Antibody variants against inhibitor of vertebrate lysozyme

The target is Escherichia coli inhibitor of vertebrate lysozyme: QDDLTISSLAKGETTKAAFNQMVQGHKLPAWVMKGGTYTPAQTVTLGDETYQVMSACKPHDCGSQRIAVMWSEKSNQMTGLFSTIDEKTSQEKLTWLNVNDALSIDGKTVLFAALTGSLENHPDGFNFK

The starting antibody Fv, numbered sequentially along each chain: VH: QVQLQESGPGLVKPSETLSLTCTVSGFSVSKYDLHWVRQAPGKGLEWLGVIYQGGITDYNTPFTSRLTISVDTSKNQFSLKLSSVTAADTAVYYCARSRKQAIDHWGQGTLVTVSS VL: EIVLTQSPDFQSVTPKEKVTITCRASQSVYKDLHWYQQKPDQSPKLLIKHASELASGIPSRFSGSGSGTDFTLTINSLEAEDAATYYCQQTEYRIATFGQGTKLEIK

Structure prediction before any mutation:
């Protein structure tokens, strides 16, 4: 099946340049490109813009490494949030991908909700106006 | 002490749904990745699938249309449903947990026989 | 779709001998290869994780090595309680797979 996934954005002819720009300057683990364990993409509307929101985790190790990506097909804007959790200390490190002061609090909230599973559990709860 | 215990009917008729529950103690089902693995009599281990922290699931390819793994955090349990069973689904079923990929604790296993 | 092929399928061994079991993957699994021991009528038990890391509580006579496609489990001085079936497992990909097993019996 040809699911819309973070890996498919990384490999797609029309999306790979935006993906590469999103991750530029970051050393993400190989599983992100190879295709981790993933959820079906969810559609979220923020203001007048519709986004596809995707999440994935390290195969068989979802508790330690996770990523969320938010993609607008209209503008090809792509932003993300990568998380690692130190197993011994339980400390989480968040790495924001292609996210600057211009990304709204709503967009950051959606990325974090996707990362934690909240978006999947409440798919209609994150359409902010 | 970490413990996992499978429960459910030992005999299931062909075409029906096999349903098992894993009750755990010594850890929270919300903090680990939770697996089902089976072993046909005299055969090797067959990985069926996993439900990850946060609810993502992966199922082995032959089972994608028949298998559901779910978690009940309030009861500290997780479950397996395998629909449309045949005699080929006769096996010992293990529930298990993992962290950082490796399965570090297994249930004792329960034999499920599919027979007319 | 990753096939793990173990060798040998069966081996009859004498206590105190060194035993080597191999696991060969059809594609690279890097170091995401784990070993389990299953004694007769018991559940599997984790021995080695990530190719070479000894699991908690496992005797030091067990060791693992390898990366990529070729992996080895070694028991340096076999004890009678080591009679069991041994399985490798890869977790590099979404669909985890087990090898077919290697059964060790005591002569």
């Amino acid at each position: 099946q040809d699911d819309l996934t973070i890996s498919s954005l990384a490999k797609g002819e029309t999306t790979k340049a935006a993906f590469n720009q999103m991750v530029q300057g970051h050393k993400l683990p190989a599983w992100v490109m190879k295709g981790g364990t993933y959820t079906p993409a969810q559609t979220v509307t923020l203001g007048d813009e519709t986004y596809q929101v995707m999440s994935a985790c390290k195969p068989h190790d979802c508790g330690s490494q996770r990523i969320a990506v938010m993609w607008s097909e209209k503008s090809n804007q792509m932003t993300g949030l990568f998380s690692t959790i130190d197993e011994k200390t339980s400390q989480e490190k968040l790495t924001w991908l292609n996210v600057n002061d211009a990304l709204s609090i709503d967009g950051k909230t959606v990325l974090f909700a996707a990362l934690t599973g909240s978006l999947e559990n409440h798919p209609d709860g994150f359409n902010f106006k | 002490q970490v413990q996992l215990q499978e429960s459910g009917p030992g005999l299931v008729k062909p075409s029906e749904t096999l349903s098992l529950t894993c009750t755990v103690s010594g850890f929270s089902v919300s903090k680990y990745d939770l697996h089902w693995v089976r072993q046909a009599p005299g055969k090797g281990l067959e990985w069926l699938g996993v439900i990850y922290q946060g609810g993502i699931t992966d199922y082995n390819t032959p089972f994608t249309s028949r298998l559901t793994i779910s978690v009940d955090t309030s009861k500290n349990q997780f479950s397996l449903k395998l629909s449309s069973v045949t005699a080929a689904d006769t096996a010992v079923y293990y529930c298990a947990r993992s962290r950082k990929q490796a399965i570090d604790h297994w249930g004792q296993g329960t034999l499920v026989t599919v027979s007319s | 779709e990753i096939v793990l092929t173990q060798s040998p399928d069966f081996q009859s061994v004498t206590p105190k001998e060194k035993v080597t079991i191999t696991c060969r993957a059809s594609q690279s699994v890097y170091k995401d290869l784990h070993w389990y021991q299953q004694k007769p009528d018991q559940s599997p038990k984790l021995l080695i994780k990530h190719a070479s890391e000894l699991a908690s509580g496992i005797p030091s006579r067990f060791s693992g090595s390898g990366s990529g496609t070729d992996f080895t489990l070694t028991i340096n001085s076999l004890e009678a309680e080591d009679a069991a079936t041994y399985y490798c497992q890869q977790t590099e990909y979404r669909i985890a797979t087990f090898g077919q097993g290697t059964k060790l019996e005591i002569k």

All structures and binding changes here are computational predictions, not experimental observations.

Problem 1. How do heavy D33→K, heavy I56→Q and light R94→W affect the starting design?

Solution. Computed binding stays equally poor. Neither version settles into a reliable pose, so there are no contacts to compare, and the starting design is retained.

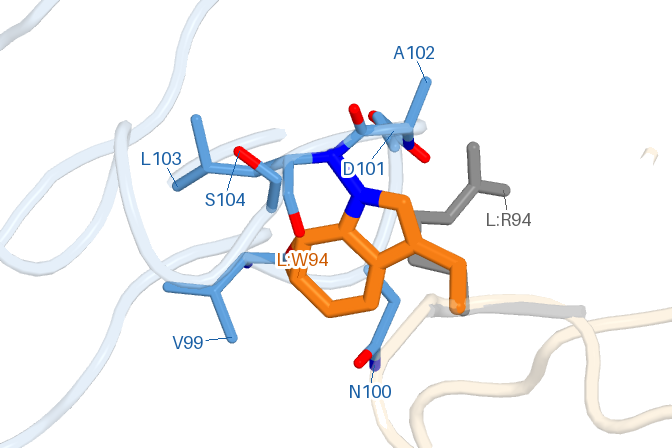
Light R94→W near target residues V99 to S104, with the old binder laid onto the new pose, the old side chain gray, the new one orange and the target blue. Dashes in these pictures mark polar contacts in a single prediction; the text follows the consensus of the predictions, so the two can differ.

Problem 2. What does heavy G54→R do in CDR-H2?

Solution. Computed binding goes up sharply, making this the best design so far. A defined pose appears, in which the arginine forms a salt bridge with target E120, hydrogen-bonds to target S55 and the L115 backbone, and rests against target T116. Its long, charged side chain probably supplies an anchor that glycine cannot.

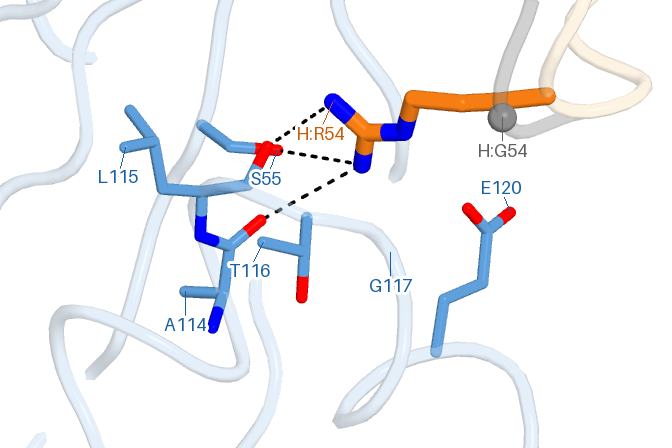
Heavy G54→R with target S55, L115, T116 and E120.

Problem 3. What follows from heavy D33→F, Y52→S and Q101→H?

Solution. The variant underperforms the best design so far in silico and is dropped. Heavy F33 lies more fully against target H60, D61 and C62, and heavy H101 keeps the glutamine's contacts. However, heavy S52 loses the tyrosine's packing on target T37, H60 and C62 and its hydrogen bond to the H60 backbone. Light E92 also loses its salt bridge to target K34. These losses may outweigh the new packing.

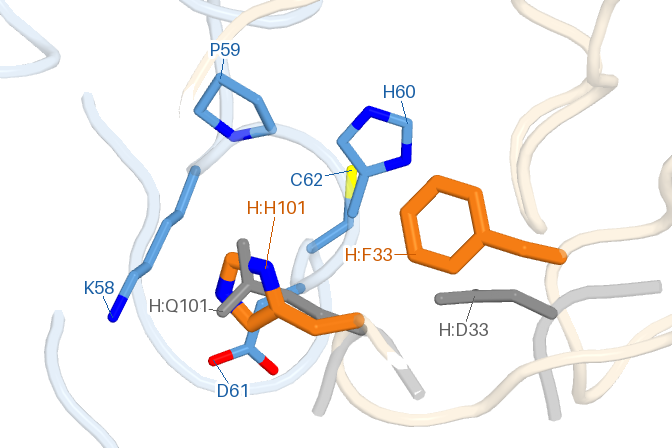
Heavy Q101→H and D33→F with target residues K58 to C62.

Problem 4. How does light T91→Y in CDR-L3 fare?

Solution. It is predicted to destabilize the complex severely and is discarded. The threonine sits against target H60, whereas tyrosine leaves no dependable pose, suggesting that its ring does not fit there.

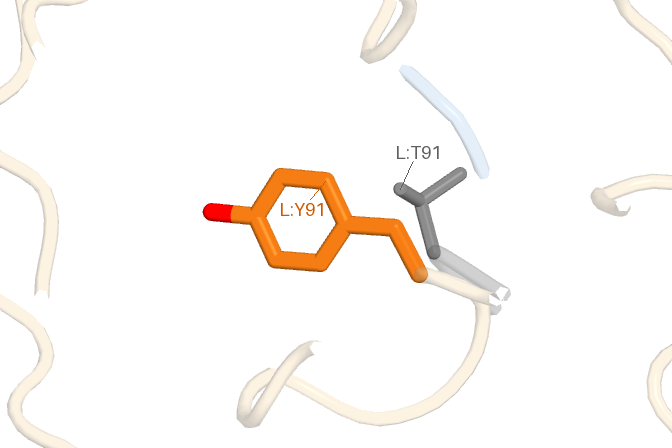
Light T91→Y, with the old binder laid onto the new pose.

Problem 5. What is the effect of heavy K100→R with light R94→P?

Solution. The predicted effect is positive, and both mutations are kept. In CDR-H3, heavy R100 trades the lysine's salt bridge to target E87 for a hydrogen bond to the target I85 backbone and added packing on target D61. Light P94 leans on target P59 instead of G36 and T37, keeping its backbone hydrogen bond to target H60. Heavy Q101 gains a hydrogen bond to the target P59 backbone. Proline may steady CDR-L3, but this trial cannot divide the credit.

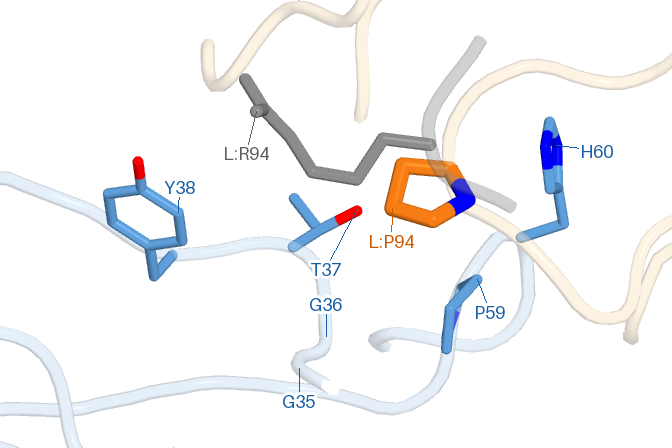
Light R94→P with target G36, T37, P59 and H60.

Problem 6. What happens with light Y30→E, Y93→F and A96→S?

Solution. Computed binding goes up slightly, and all three join the best design so far. In CDR-L1, light E30 still touches target A30 and adds a salt bridge to target K34, which also gains a hydrogen bond from the light S28 backbone. Light F93 stays against that lysine but loses the hydroxyl's hydrogen bond, while light S96, like alanine, only grazes target H60. The new charge pair may narrowly repay the loss.

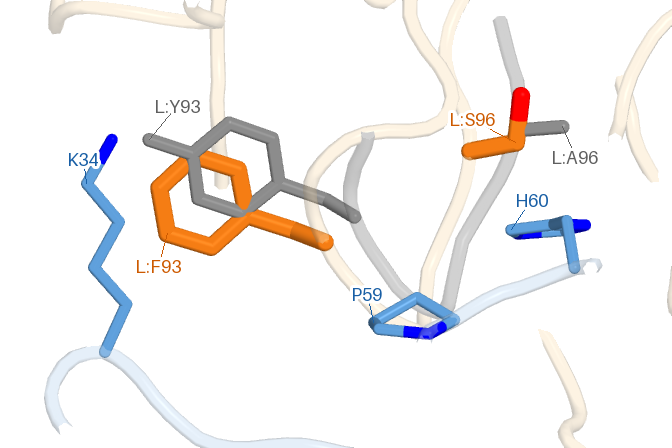
Light Y93→F and A96→S with target K34, P59 and H60.

Problem 7. What does light S96→Y do?

Solution. The predicted effect is strongly negative, so serine stays. The small CDR-L3 residue just brushes target H60, but with tyrosine the antibody cannot be placed reliably. Sparse contact apparently does not mean room for a ring.

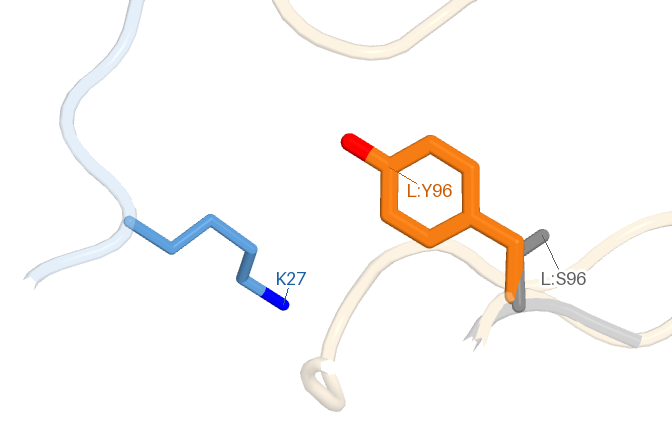
Light S96→Y near target K27, with the old binder laid onto the new pose.

Problem 8. How do heavy D33→N, R54→G and I56→R compare with the best design so far?

Solution. Computed binding is about unchanged, and they are not adopted. Heavy G54 gives up the arginine's links to target L115 and E120, but heavy R56 takes over the E120 salt bridge while still touching target T39. Heavy N33 adds a hydrogen bond to the target H60 backbone. Gains and losses plausibly cancel.

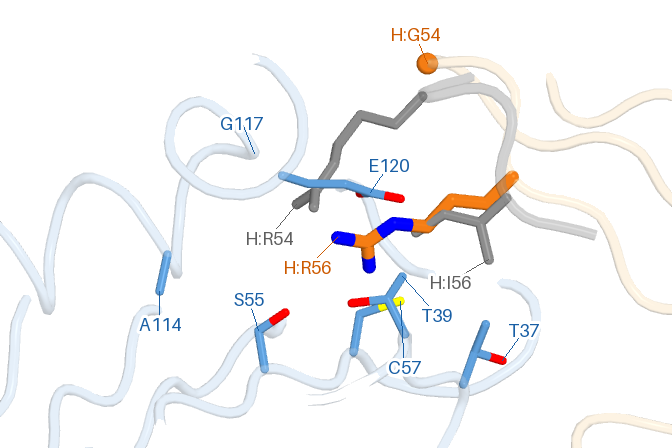
Heavy I56→R and R54→G with target T37, T39 and E120.

Problem 9. What comes of heavy R100→K with light T91→A?

Solution. Computed binding goes down, and the pair is set aside. Heavy K100 keeps the salt bridges that arginine now makes with target D61 and E87, and light A91 still meets target H60, so their own contacts do not explain the decline. It may be indirect, since light S28 and F93 both release target K34.

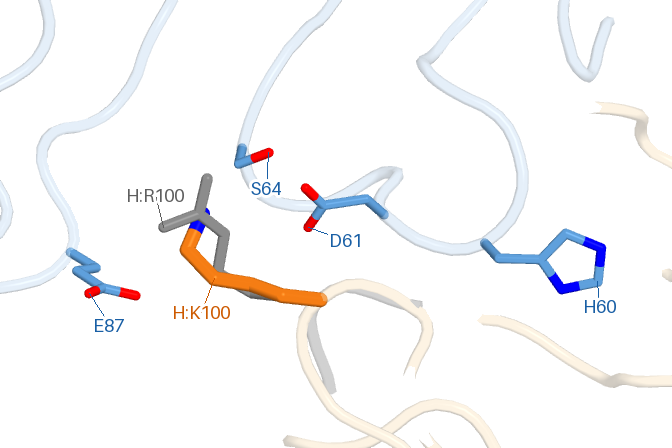
Heavy R100→K with target H60, D61, S64 and E87.

Problem 10. How does the design respond to heavy Y52→K and I56→A?

Solution. It underperforms in silico, so neither is kept. Heavy K52 retains target T37 but loses H60 and C62, and heavy A56 no longer reaches target T37 or T39. A new salt bridge from light D32 to target K58 seems insufficient to offset the thinner CDR-H2 contact.

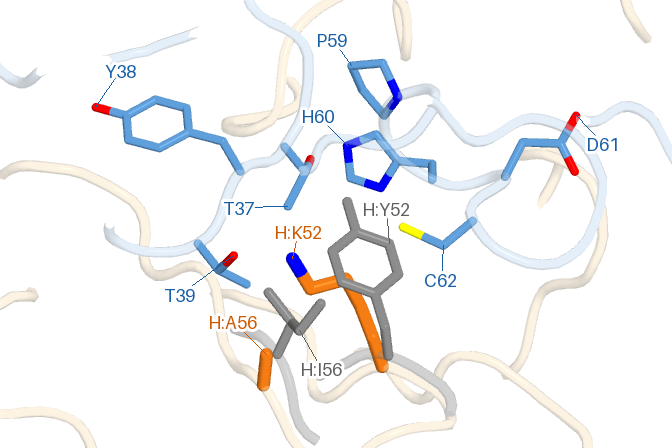
Heavy Y52→K and I56→A with target T37, T39, H60 and C62.

Problem 11. What do heavy R54→N, light T91→N and light E92→Y do together?

Solution. They are predicted to destabilize the complex greatly and are dropped. Heavy N54 loses the bonds to target L115 and E120, while light N91 remains against target H60. Light Y92 touches target K34 but cannot pair with its charge, and light S28, E30 and F93 lose their interactions with it too. Dismantling that cluster is a likely contributor, though no mutation is isolated.

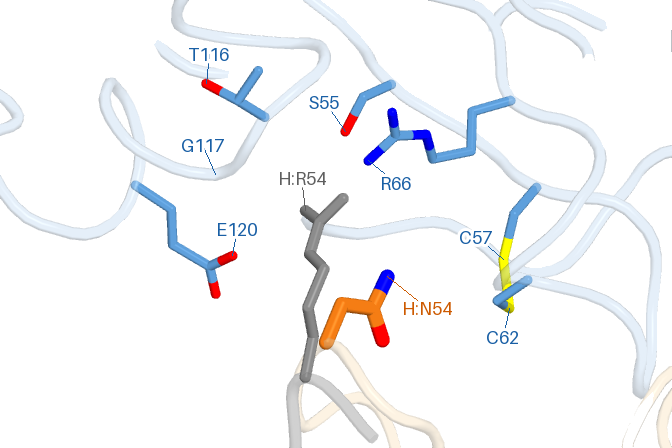
Heavy R54→N with target C57, C62, R66 and E120.

Problem 12. What is the result of heavy R100→L?

Solution. The predicted effect is roughly neutral, and arginine stays. Leucine lies against target E87 but forfeits the salt bridges to it and to target D61. Neighboring heavy R99 pairs with target E87 instead, which may make the lost charge dispensable.

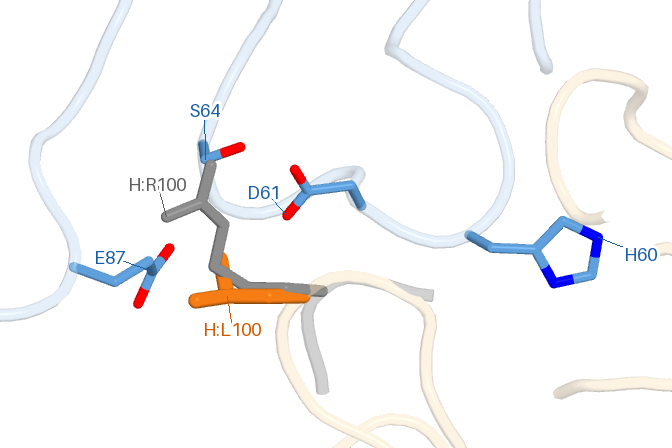
Heavy R100→L with target D61, S64 and E87.

Problem 13. How does light T91→H fare?

Solution. Computed binding goes down steeply, and threonine is retained. The antibody shifts to a different pose, where histidine has no stable contact with target H60 or any other target residue. As with tyrosine, a ring seems too bulky here.

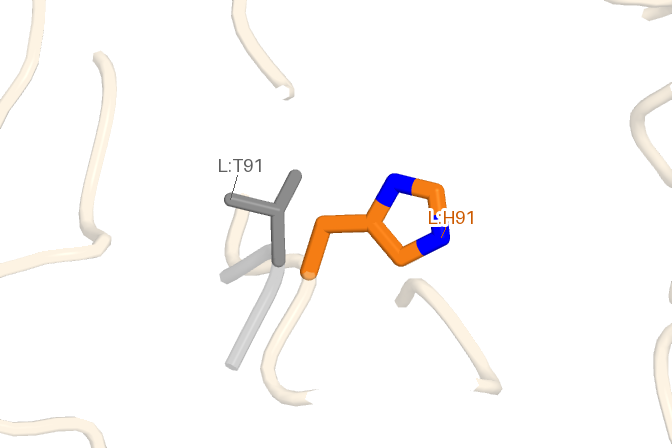
Light T91→H, with the old binder laid onto the new pose.

Problem 14. What follows from heavy D33→H, heavy R54→H and light P94→V?

Solution. The variant roughly matches the best design so far in silico and does not replace it. Heavy H33 gains packing on target H60 and C62 and a hydrogen bond to the C62 backbone, perhaps compensating as heavy H54 leaves target L115 and E120 for C62. Light V94 reproduces the proline's contacts.

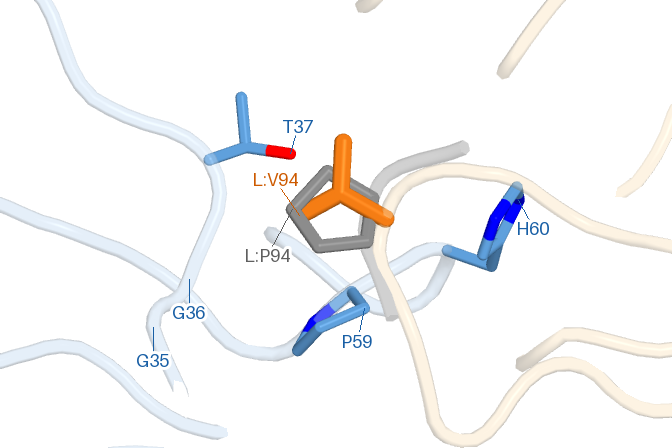
Light P94→V with target G36, P59 and H60.

Problem 15. What happens with heavy Y52→W, light S28→Y and light F93→V?

Solution. The set underperforms by a wide margin in silico and is discarded. Heavy W52 covers the same residues as tyrosine but hydrogen-bonds to target T37 instead of the H60 backbone. Light Y28 and V93 keep their backbone hydrogen bonds, yet valine loses the ring's packing on target K34. Either change in contact could matter, as could heavy R100 loosening its hold on target D61 and E87.

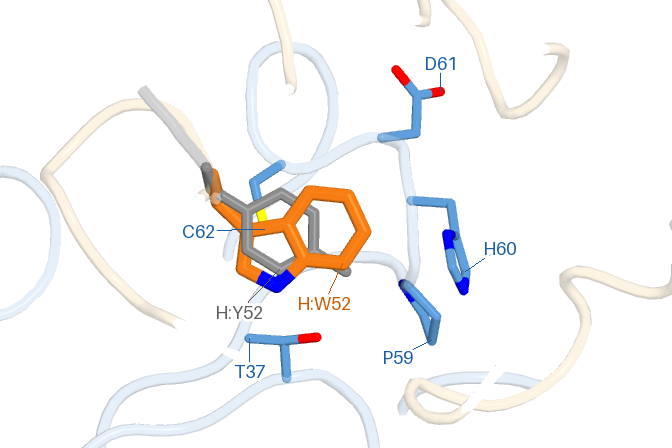
Heavy Y52→W with target T37, H60 and C62.

Problem 16. What is the effect of heavy Y52→N, R54→S and D58→A?

Solution. They are predicted to stabilize the complex, and all three are kept. Heavy N52 only skims target T37 and C62, heavy S54 releases target L115 and E120, and heavy A58 loses a hydrogen bond to target T37. Removing the arginine may relieve repulsion from target R66, and light D32 gains a salt bridge to target K58. That bridge also appears in trial 10, however, so the contacts do not fully explain the gain.

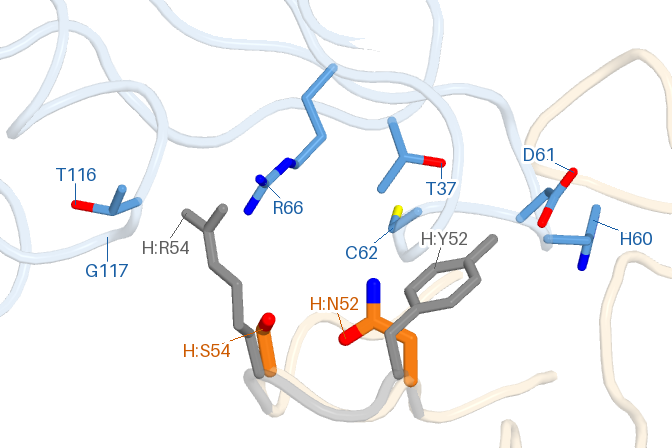
Heavy Y52→N and R54→S with target T37, H60, C62 and R66.

The best design overall comes from trial 16 and far outperforms the start in silico. It carries heavy Y52→N, G54→S, D58→A and K100→R, with light Y30→E, Y93→F, R94→P and A96→S.

Its sequence is: VH: QVQLQESGPGLVKPSETLSLTCTVSGFSVSKYDLHWVRQAPGKGLEWLGVINQSGITAYNTPFTSRLTISVDTSKNQFSLKLSSVTAADTAVYYCARSRRQAIDHWGQGTLVTVSS VL: EIVLTQSPDFQSVTPKEKVTITCRASQSVEKDLHWYQQKPDQSPKLLIKHASELASGIPSRFSGSGSGTDFTLTINSLEAEDAATYYCQQTEFPISTFGQGTKLEIK

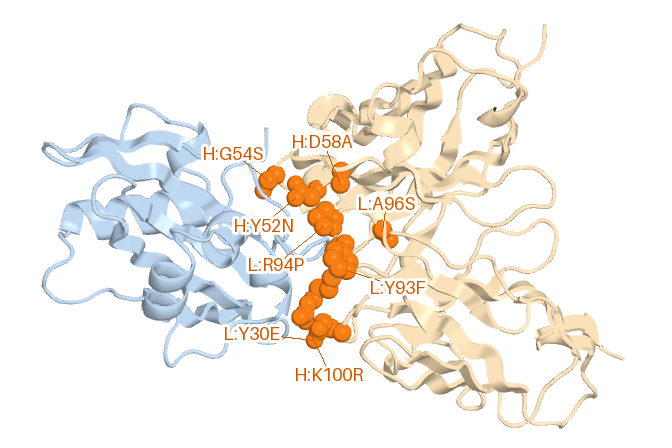
The whole final complex, with the target pale blue, the binder pale orange and side chains that differ from the start as orange spheres.

The predictions favor a binder that surrounds target H60 in its loop and target K34 in its helix. Heavy W47, heavy Q101 and light T91 press against the histidine, while the backbones of heavy Q101, light F93 and light P94 hydrogen-bond to it. The lysine is suited by acidic side chains at light 30 and 92 and an aromatic ring at light 93. Around these, light D32 pairs with target K58, heavy I56 covers target T37 and T39, and arginine or leucine at heavy 100 lies against target E87.

Arginine at heavy 54 helps establish a modelled pose, but the best combination has smaller residues at heavy 52, 54 and 58. The predictions favor threonine at light 91 and a small side chain at light 96. They argue against rings at either position, and against combinations that strip packing or salt bridges from target K34.